A protein surface that mixes lysines with nonpolar side chains poses a chemical problem: a binder has to cover the greasy atoms while leaving each charge with water or a partner. The site here, on a bacterial DUF302 domain-containing protein, is such a surface. All structures and binding outcomes below are computed, not measured.

Target sequence: MLKSFPALTRSARLLALLSLPLAAGVPLSASADSGAAAASAPEASASMQVPAKGIESVTSRDDVANVQARLEAALTAKGLTLFSVIDHEAGAEKVGMELPATHTVIFGNPKVGTLLMQCNGAAALDLPQKMLIRAVEGGSVIEWNDPQYMANRHDLGDCKLPLDKIAGLLKGLAAEAAGQ

Starting minibinder, 76 residues: SKNYTMEELGIEEIEIMQLNERIYFVEIIARGETYYALVDVKDGKIEVELFGYNPLDKELAEQIKEFLRNLFRELQ

The predicted pose of the binder on its target:
């Protein structure tokens, strides 16, 4: 697995860390040597649009059950595997608590997932792909992880992966499930 | 054994991305539908897996798989 990080600045490299050895018994001043002004970060000059939290969403006027049924039908029609559905509302009810309808639909393609994990095994933390369908006022919302955000999280940039095509596929599935 | 053409299959666009030494990801727009394929080229063999297609047109899907097998055979 190859990882690629931007190098620290020259100053950071110098941080050969000046660990100060403390002489015995000196109560020390922890007065932070706060001479470093927090420079406000320059505006990110990157024009690439990645959602701030890596969550994509679409809304639907339909309830969670209807949206889920359409999503499952779309998964079958497109040759994707449905692995599991987690009913969080039922889970809350079992412990005497209330939650609006909230379902996690877990799905994917094993060969595609394996290619991502071969790039970096830690990507398995966020796989298989999944869509959250939850009740909101006026219907429901469908939420899913942006593949590009996940790839950045797991340093997948050194591998050639069809991330924009995966993102388009997920967006199309969500739109179809939503009734759009 | 079948030499389908892009015109015969209604293929409007094809985009090929080589993922590693053996695996290719292919996007095909055919007759208004999007197909994705993984093509695995190993030891002179070409294996094609399609997904993202409408199963009602299973014949076109099989023809696209054969078209891709021939295409990648020629690329070797």
């Amino acid at each position: 697995m190859l990882k690629s990080f931007p190098a620290l600045t020259r100053s950071a490299r110098l941080l050969a860390l000046l660990s100060l050895p403390l002489a015995a018994g000196v109560p020390l001043s922890a007065s932070a040597d706060s001479g470093a002004a927090a420079a406000s970060a320059p505006e990110a000059s990157a024009s690439m649009q990645v959602p701030a939290k890596g969550i994509e969403s679409v809304t639907s006027r339909d309830d969670v059950a209807n949206v889920q049924a359409r999503l499952e039908a779309a998964l079958t029609a497109k040759g994707l595997t449905l692995f599991s559905v987690i009913d969080h509302e039922a889970g809350a009810e079992k412990v005497g608590m209330e939650l609006p309808a909230t379902h996690t639909v877990i799905f994917g393609n094993p060969k595609v997932g394996t290619l991502l994990m071969q790039c970096n095994g830690a990507a398995a933390l966020d796989l298989p792909q999944k869509m959250l369908i939850r009740a909101v006022e006026g219907g429901s919302v469908i939420e899913w992880n942006d593949p590009q955000y996940m790839a950045n999280r797991h340093d997948l940039g050194d591998c050639k992966l069809p991330l924009d095509k995966i993102a388009g596929l997920l967006k199309g599935l969500a739109a179809e499930a939503a009734g759009q | 054994s079948k030499n389908y053409t892009m015109e015969e299959l209604g293929i409007e666009e094809i985009e090929i991305m080589q993922l590693n030494e053996r695996i290719y990801f292919v996007e095909i727009i055919a007759r208004g539908e999007t197909y994705y394929a993984l093509v695995d080229v190993k030891d002179g063999k070409i294996e094609v897996e399609l997904f993202g297609y409408n199963p009602l047109d299973k014949e076109l899907a099989e023809q696209i798989k054969e078209f891709l097998r021939n295409l990648f055979r020629e690329l070797q």

Each step alters the template, meaning the best design so far. Target residues are labelled as such; all others belong to the binder.

## Step 1: E27R, L38D

With E27R and L38D, the design is predicted to bind far more loosely. In the template, strand residue E27 forms a salt bridge with target K165, and L38, one strand over, rests against target K111. The variant has no reliable pose. Charge repulsion and lost nonpolar packing are both plausible causes.

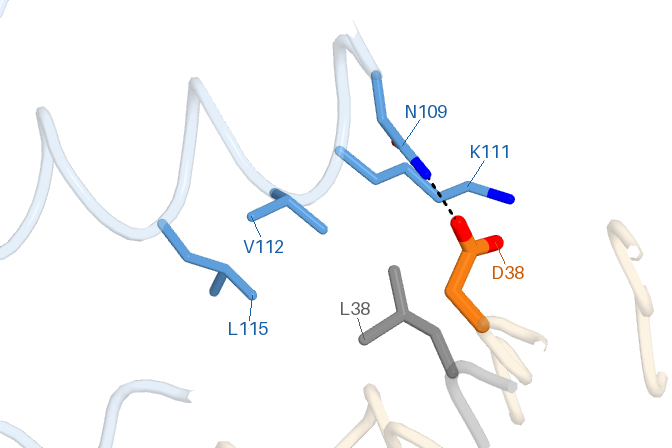
L38D near target N109, K111, V112 and L115, with the old side chain gray, the new one orange and target residues blue. Dashes in these pictures mark polar contacts in a single prediction; the discussion ignores those that don't recur across predictions.

## Step 2: Y53E

The model gives Y53E essentially unaltered binding. The pose shifts, but either side chain at this loop position only grazes target K78, so there seems to be little to lose in this template, which stays.

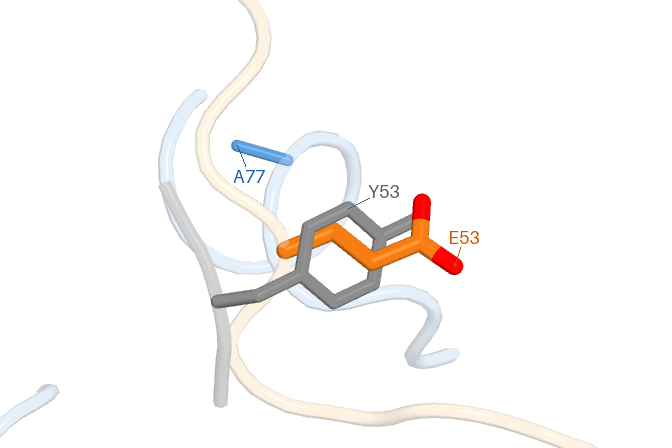
Y53E beside target A77, with the old binder laid onto the new pose.

## Step 3: M17N, L38E

Against the template, M17N with L38E is predicted to be far worse. M17, on the first strand, lies against target K160 and P162. Both substitutions replace nonpolar contact residues with polar ones, which may explain why no dependable pose emerges.

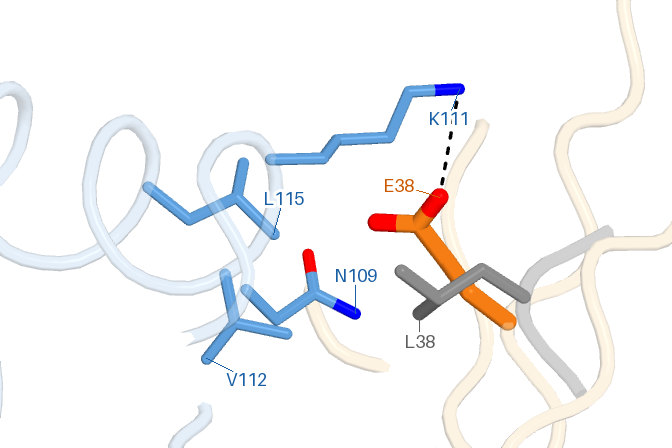
L38E with target N109, K111, V112 and L115.

## Step 4: L38S, E49K

Evaluated together, L38S and E49K badly hurt predicted binding. The pose becomes uncertain. Serine offers less packing surface than leucine, while lysine replaces the fourth strand's hydrogen-bond partner for target N109 and brings positive charge near target K111. Either could be responsible.

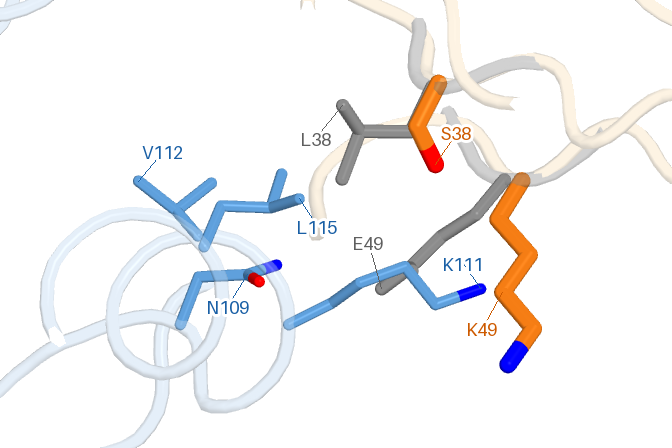
L38S and E49K on the earlier pose, near target N109, K111, V112 and L115.

## Step 5: F51L, Y53I, P55A

The computed effect of F51L, Y53I and P55A is about neutral. Positions 51 and 53 touch only lightly before and after, and A55 gives up proline's contact with target A77. In a shifted pose, L38 leaves target K111 while D40 and E47 engage it. Gains may offset losses; the template stays.

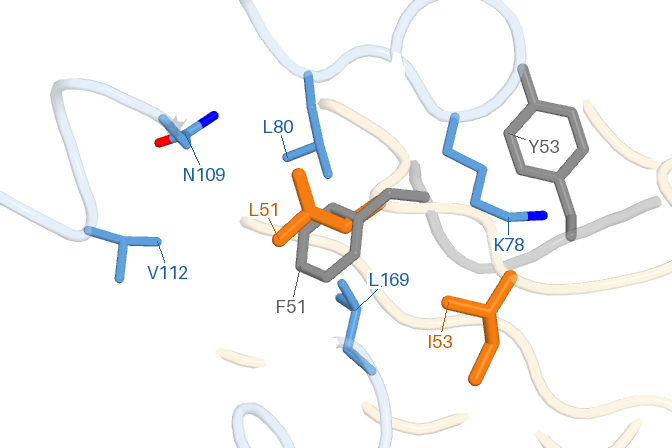
Y53I and F51L in the new pose, with target K78, L80, N109, V112 and L169.

## Step 6: E49N

With E49N, predicted binding goes up. Asparagine keeps the hydrogen bond to target N109 and adds packing against target K111. L38 gains target L115 and F51 gains target L80, although M17 and Y36 lose some packing. The shorter, neutral side chain may let this part of the sheet settle closer. This becomes the template.

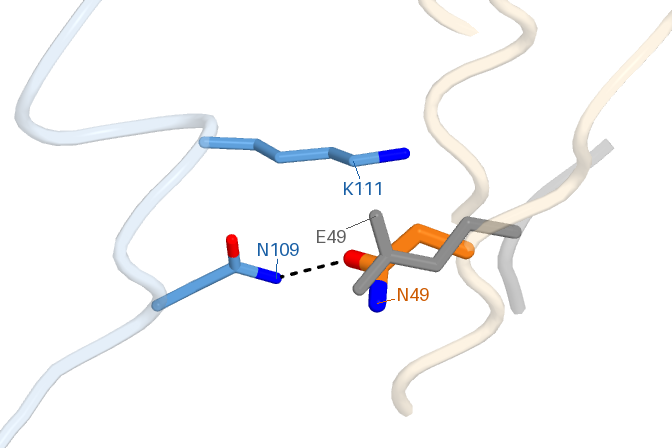
E49N with target N109 and K111.

## Step 7: I14M, I64L

Carrying I14M and I64L, the design is expected to bind more tightly. Neither position, on the first strand and the helix respectively, holds a steady target contact before or after, and E15 loses its salt bridge to target K165. The contacts do not explain the gain. Both substitutions carry forward.

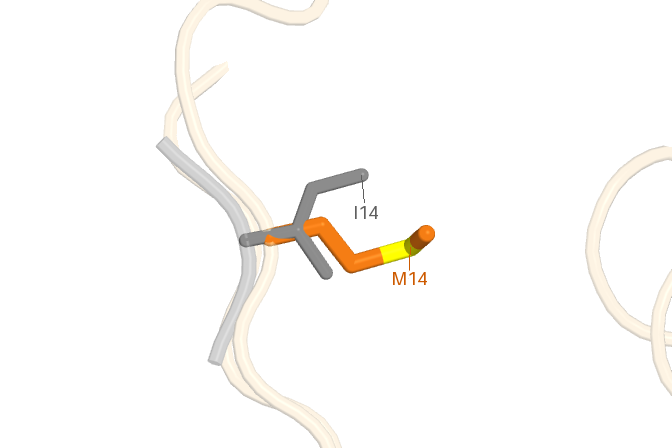
I14M, with no target residue close enough to draw.

## Step 8: N54G

The model reports impaired binding for N54G. This loop residue only brushes the target in either form, but F51 loses packing with target N109, and Y53, which by now lies against target G168 and L169, loses those contacts. Glycine may loosen the loop that positions both rings. N54 stays.

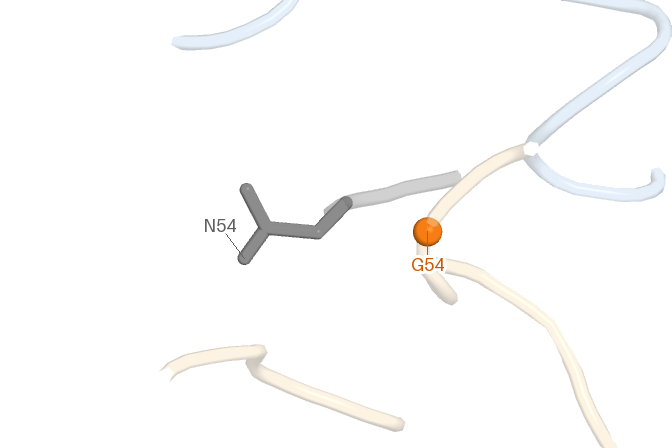
N54G in the new pose, with no target residue near enough to show.

## Step 9: Y53G

Relative to the template, Y53G computes as far worse. The backbone hydrogen bond to target K78 survives, but the ring's packing against target G168 and L169 disappears, and L56 lets go of target A77 and K78. Unlike in step 2, the tyrosine is now engaged, which probably makes its removal costly.

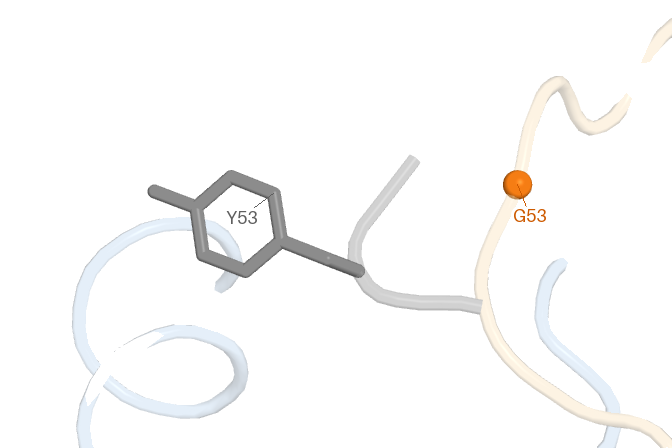
Y53G in the new pose, with no target residue within drawing range.

## Step 10: Y36E, F51P, P55G

Together, Y36E, F51P and P55G severely hurt modelled binding. In the template, Y36 leans on target K165, F51 sits among target L80, N109, V112 and L169, and P55 meets target A77. The variant cannot be placed reliably. Two rings are gone and proline may distort the strand, but these effects cannot be separated.

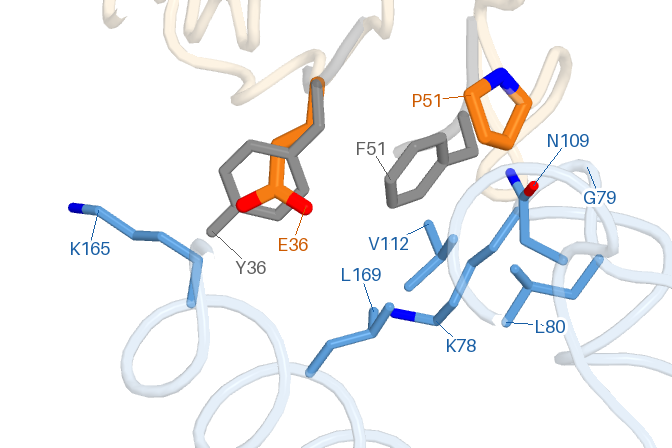
F51P and Y36E on the earlier pose, with target residues including L80, V112, K165 and L169.

## Step 11: L38E, Y53F, L56I

The predicted effect of L38E, Y53F and L56I is strongly detrimental. No trustworthy pose remains. L38 covers target K111, V112 and L115, a largely nonpolar surface likely to suit glutamate poorly, though the two conservative loop substitutions near target K78 may also contribute.

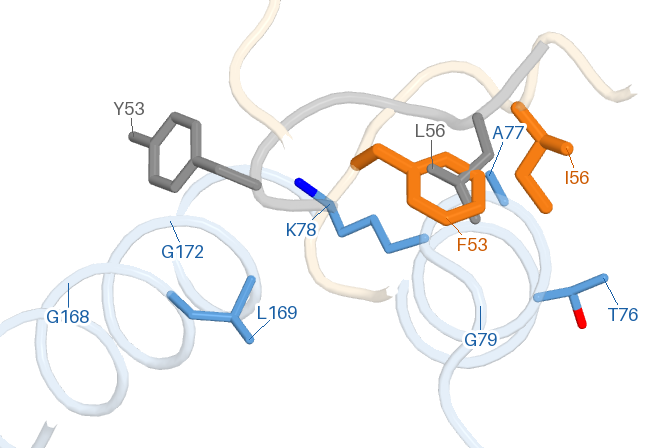
Y53F and L56I on the earlier pose, with target residues including A77, K78, G168 and L169.

## Step 12: M6E, Y53G

With M6E and Y53G, predicted binding drops sharply. The pose shifts, and loop residue E6 hydrogen-bonds to target T9 and S11, where methionine had no lasting contact. G53, however, merely skims target K78. Given step 9, the missing ring probably outweighs any gain.

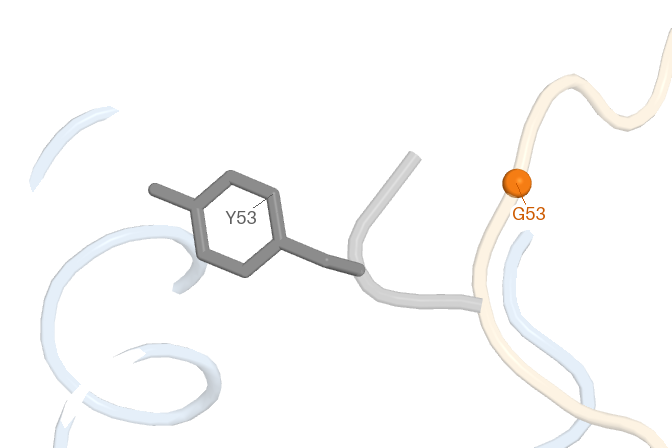
Y53G with the old binder overlaid on the new pose and no target residue close enough to draw.

## Step 13: L19F, L38V, N49H

With L19F, L38V and N49H, the design is modelled to bind much more loosely. Its placement is uncertain. Loop residue L19 normally contacts target K160 and P162, where a ring may fit poorly. Valine also shortens the reach of position 38, and histidine may disturb the bond to target N109.

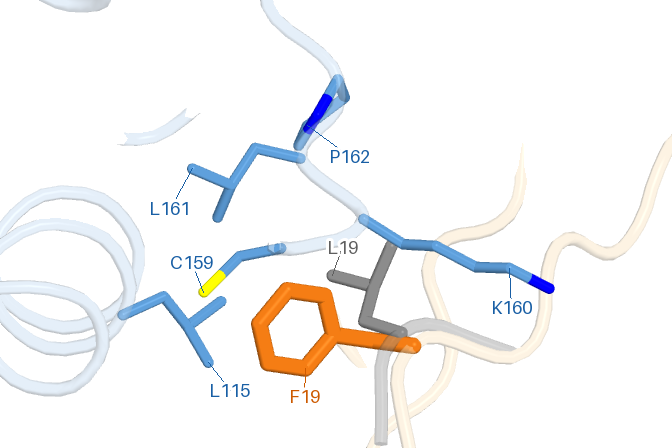
L19F on the earlier pose, near target L115, C159, K160, L161 and P162.

## Step 14: L19A, N49H, P55L

The model returns greatly impaired binding for L19A, N49H and P55L. All three replace contact residues, and no convincing pose results. Alanine may be too short to reach target K160 and P162, but N49H, shared with step 13, and P55L are also suspects.

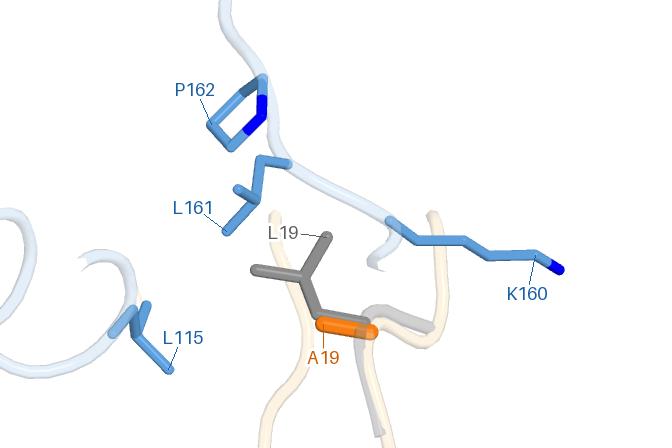
L19A on the earlier pose, near target L115, K160, L161 and P162.

## Step 15: L19F, I23T, E47R

Compared with the template, L19F, I23T and E47R are predicted to be far worse. Again the pose is unresolved. Besides enlarging residue 19, the set puts a polar group where I23 meets target L115 and reverses the charge that pairs with target K111, plausibly causing repulsion.

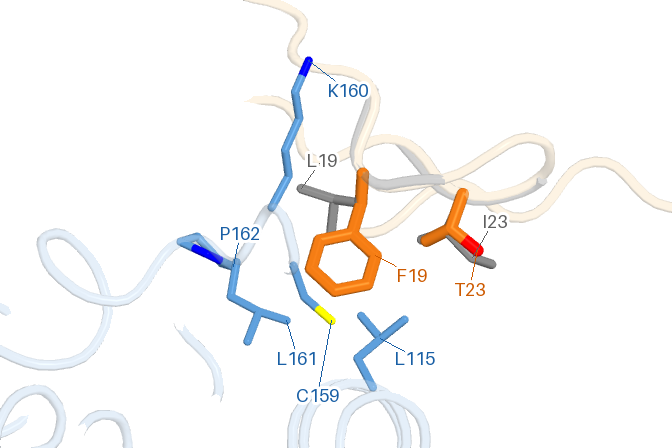
L19F and I23T on the earlier pose, with target residues including L115, K160 and P162.

## Step 16: M6E, I23V, E47D

Evaluated as a set, M6E, I23V and E47D help predicted binding. E6 hydrogen-bonds to target T9 and S11, V23 keeps contact with target L115, and D47 preserves the salt bridge to target K111. The pose shifts, and M14 pairs its backbone with target S11 and R13. This wider interface may explain the gain, though no substitution is isolated. All three enter the template.

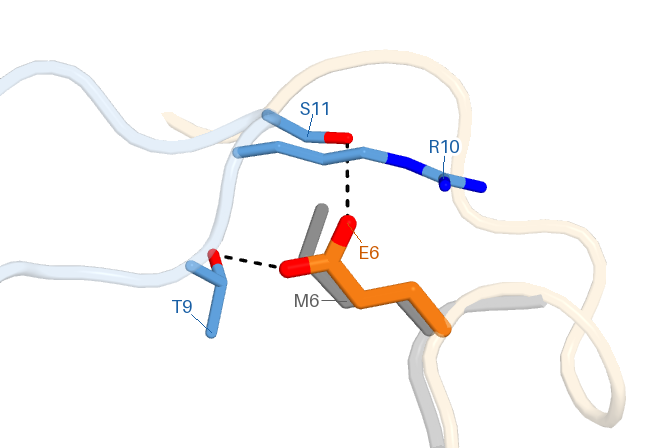
M6E in the new pose, with target T9, R10 and S11.

## Step 17: Y36F, D43N, Y53G

The modelled effect of Y36F, D43N and Y53G is strongly unfavorable. F36 adds contact with target L169, and position 43 stays off the interface. G53 loses the packing on target G168, L169 and G172, and L56 again detaches, pointing to Y53G as the likely cause.

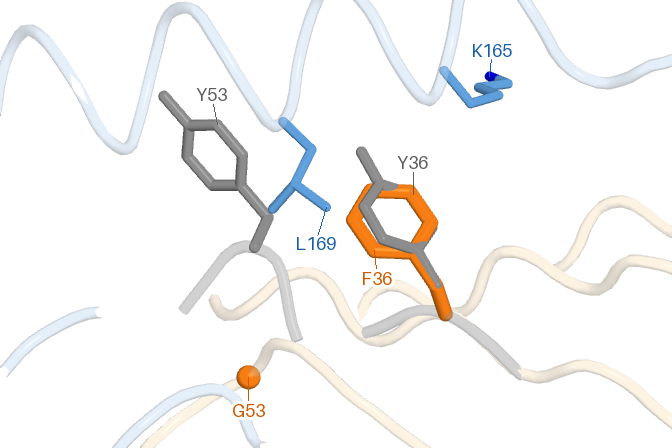
Y53G and Y36F in the new pose, with target K165 and L169.

## Step 18: E7D, Q18K, F51M

With E7D, Q18K and F51M, expected binding falls steeply. D7 retains the salt bridge to target R10, K18 brings a like charge near target K160, and M51 loses the ring's contact with target L169. These modest changes do not clearly account for so large a drop.

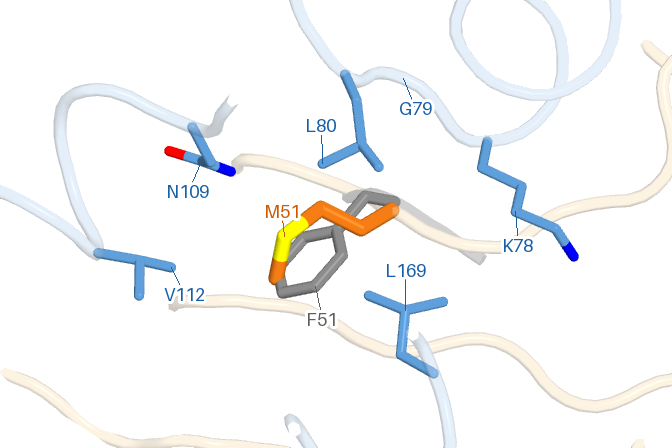
F51M with target K78, G79, L80, N109, V112 and L169.

## What the predictions favor

The best design comes from step 16. It carries M6E, I14M, I23V, E47D, E49N and I64L, and is predicted to bind far better than the start.

Final sequence: SKNYTEEELGIEEMEIMQLNERVYFVEIIARGETYYALVDVKDGKIDVNLFGYNPLDKELAEQLKEFLRNLFRELQ

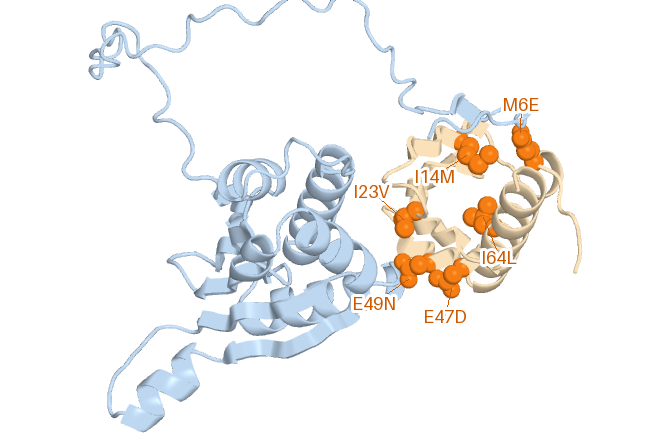
The final complex, with the target pale blue, the binder pale orange and side chains that differ from the start as orange spheres.

The predictions favor a nonpolar sheet face, with V23 and L38 over target L115, L19 and F25 against target P162, and F51 among target L80, V112 and L169. Polar partners surround it: acids at 7, 27 and 47 for target R10, K165 and K111, a neutral amide at 49 for target N109, and E6 for target T9 and S11. Backbone hydrogen bonds hold both edges, joining M14 and I16 to target S11, R13 and L15, and G52 and L56 to target K78 and A77.

Once Y53 lies against the target helix at G168 to G172, the predictions favor keeping its ring and avoiding glycine at 53 or 54. They also disfavor polar residues at 38, positive charges at 27, 47 or 49, and resizing L19, although that evidence comes only from combined substitutions.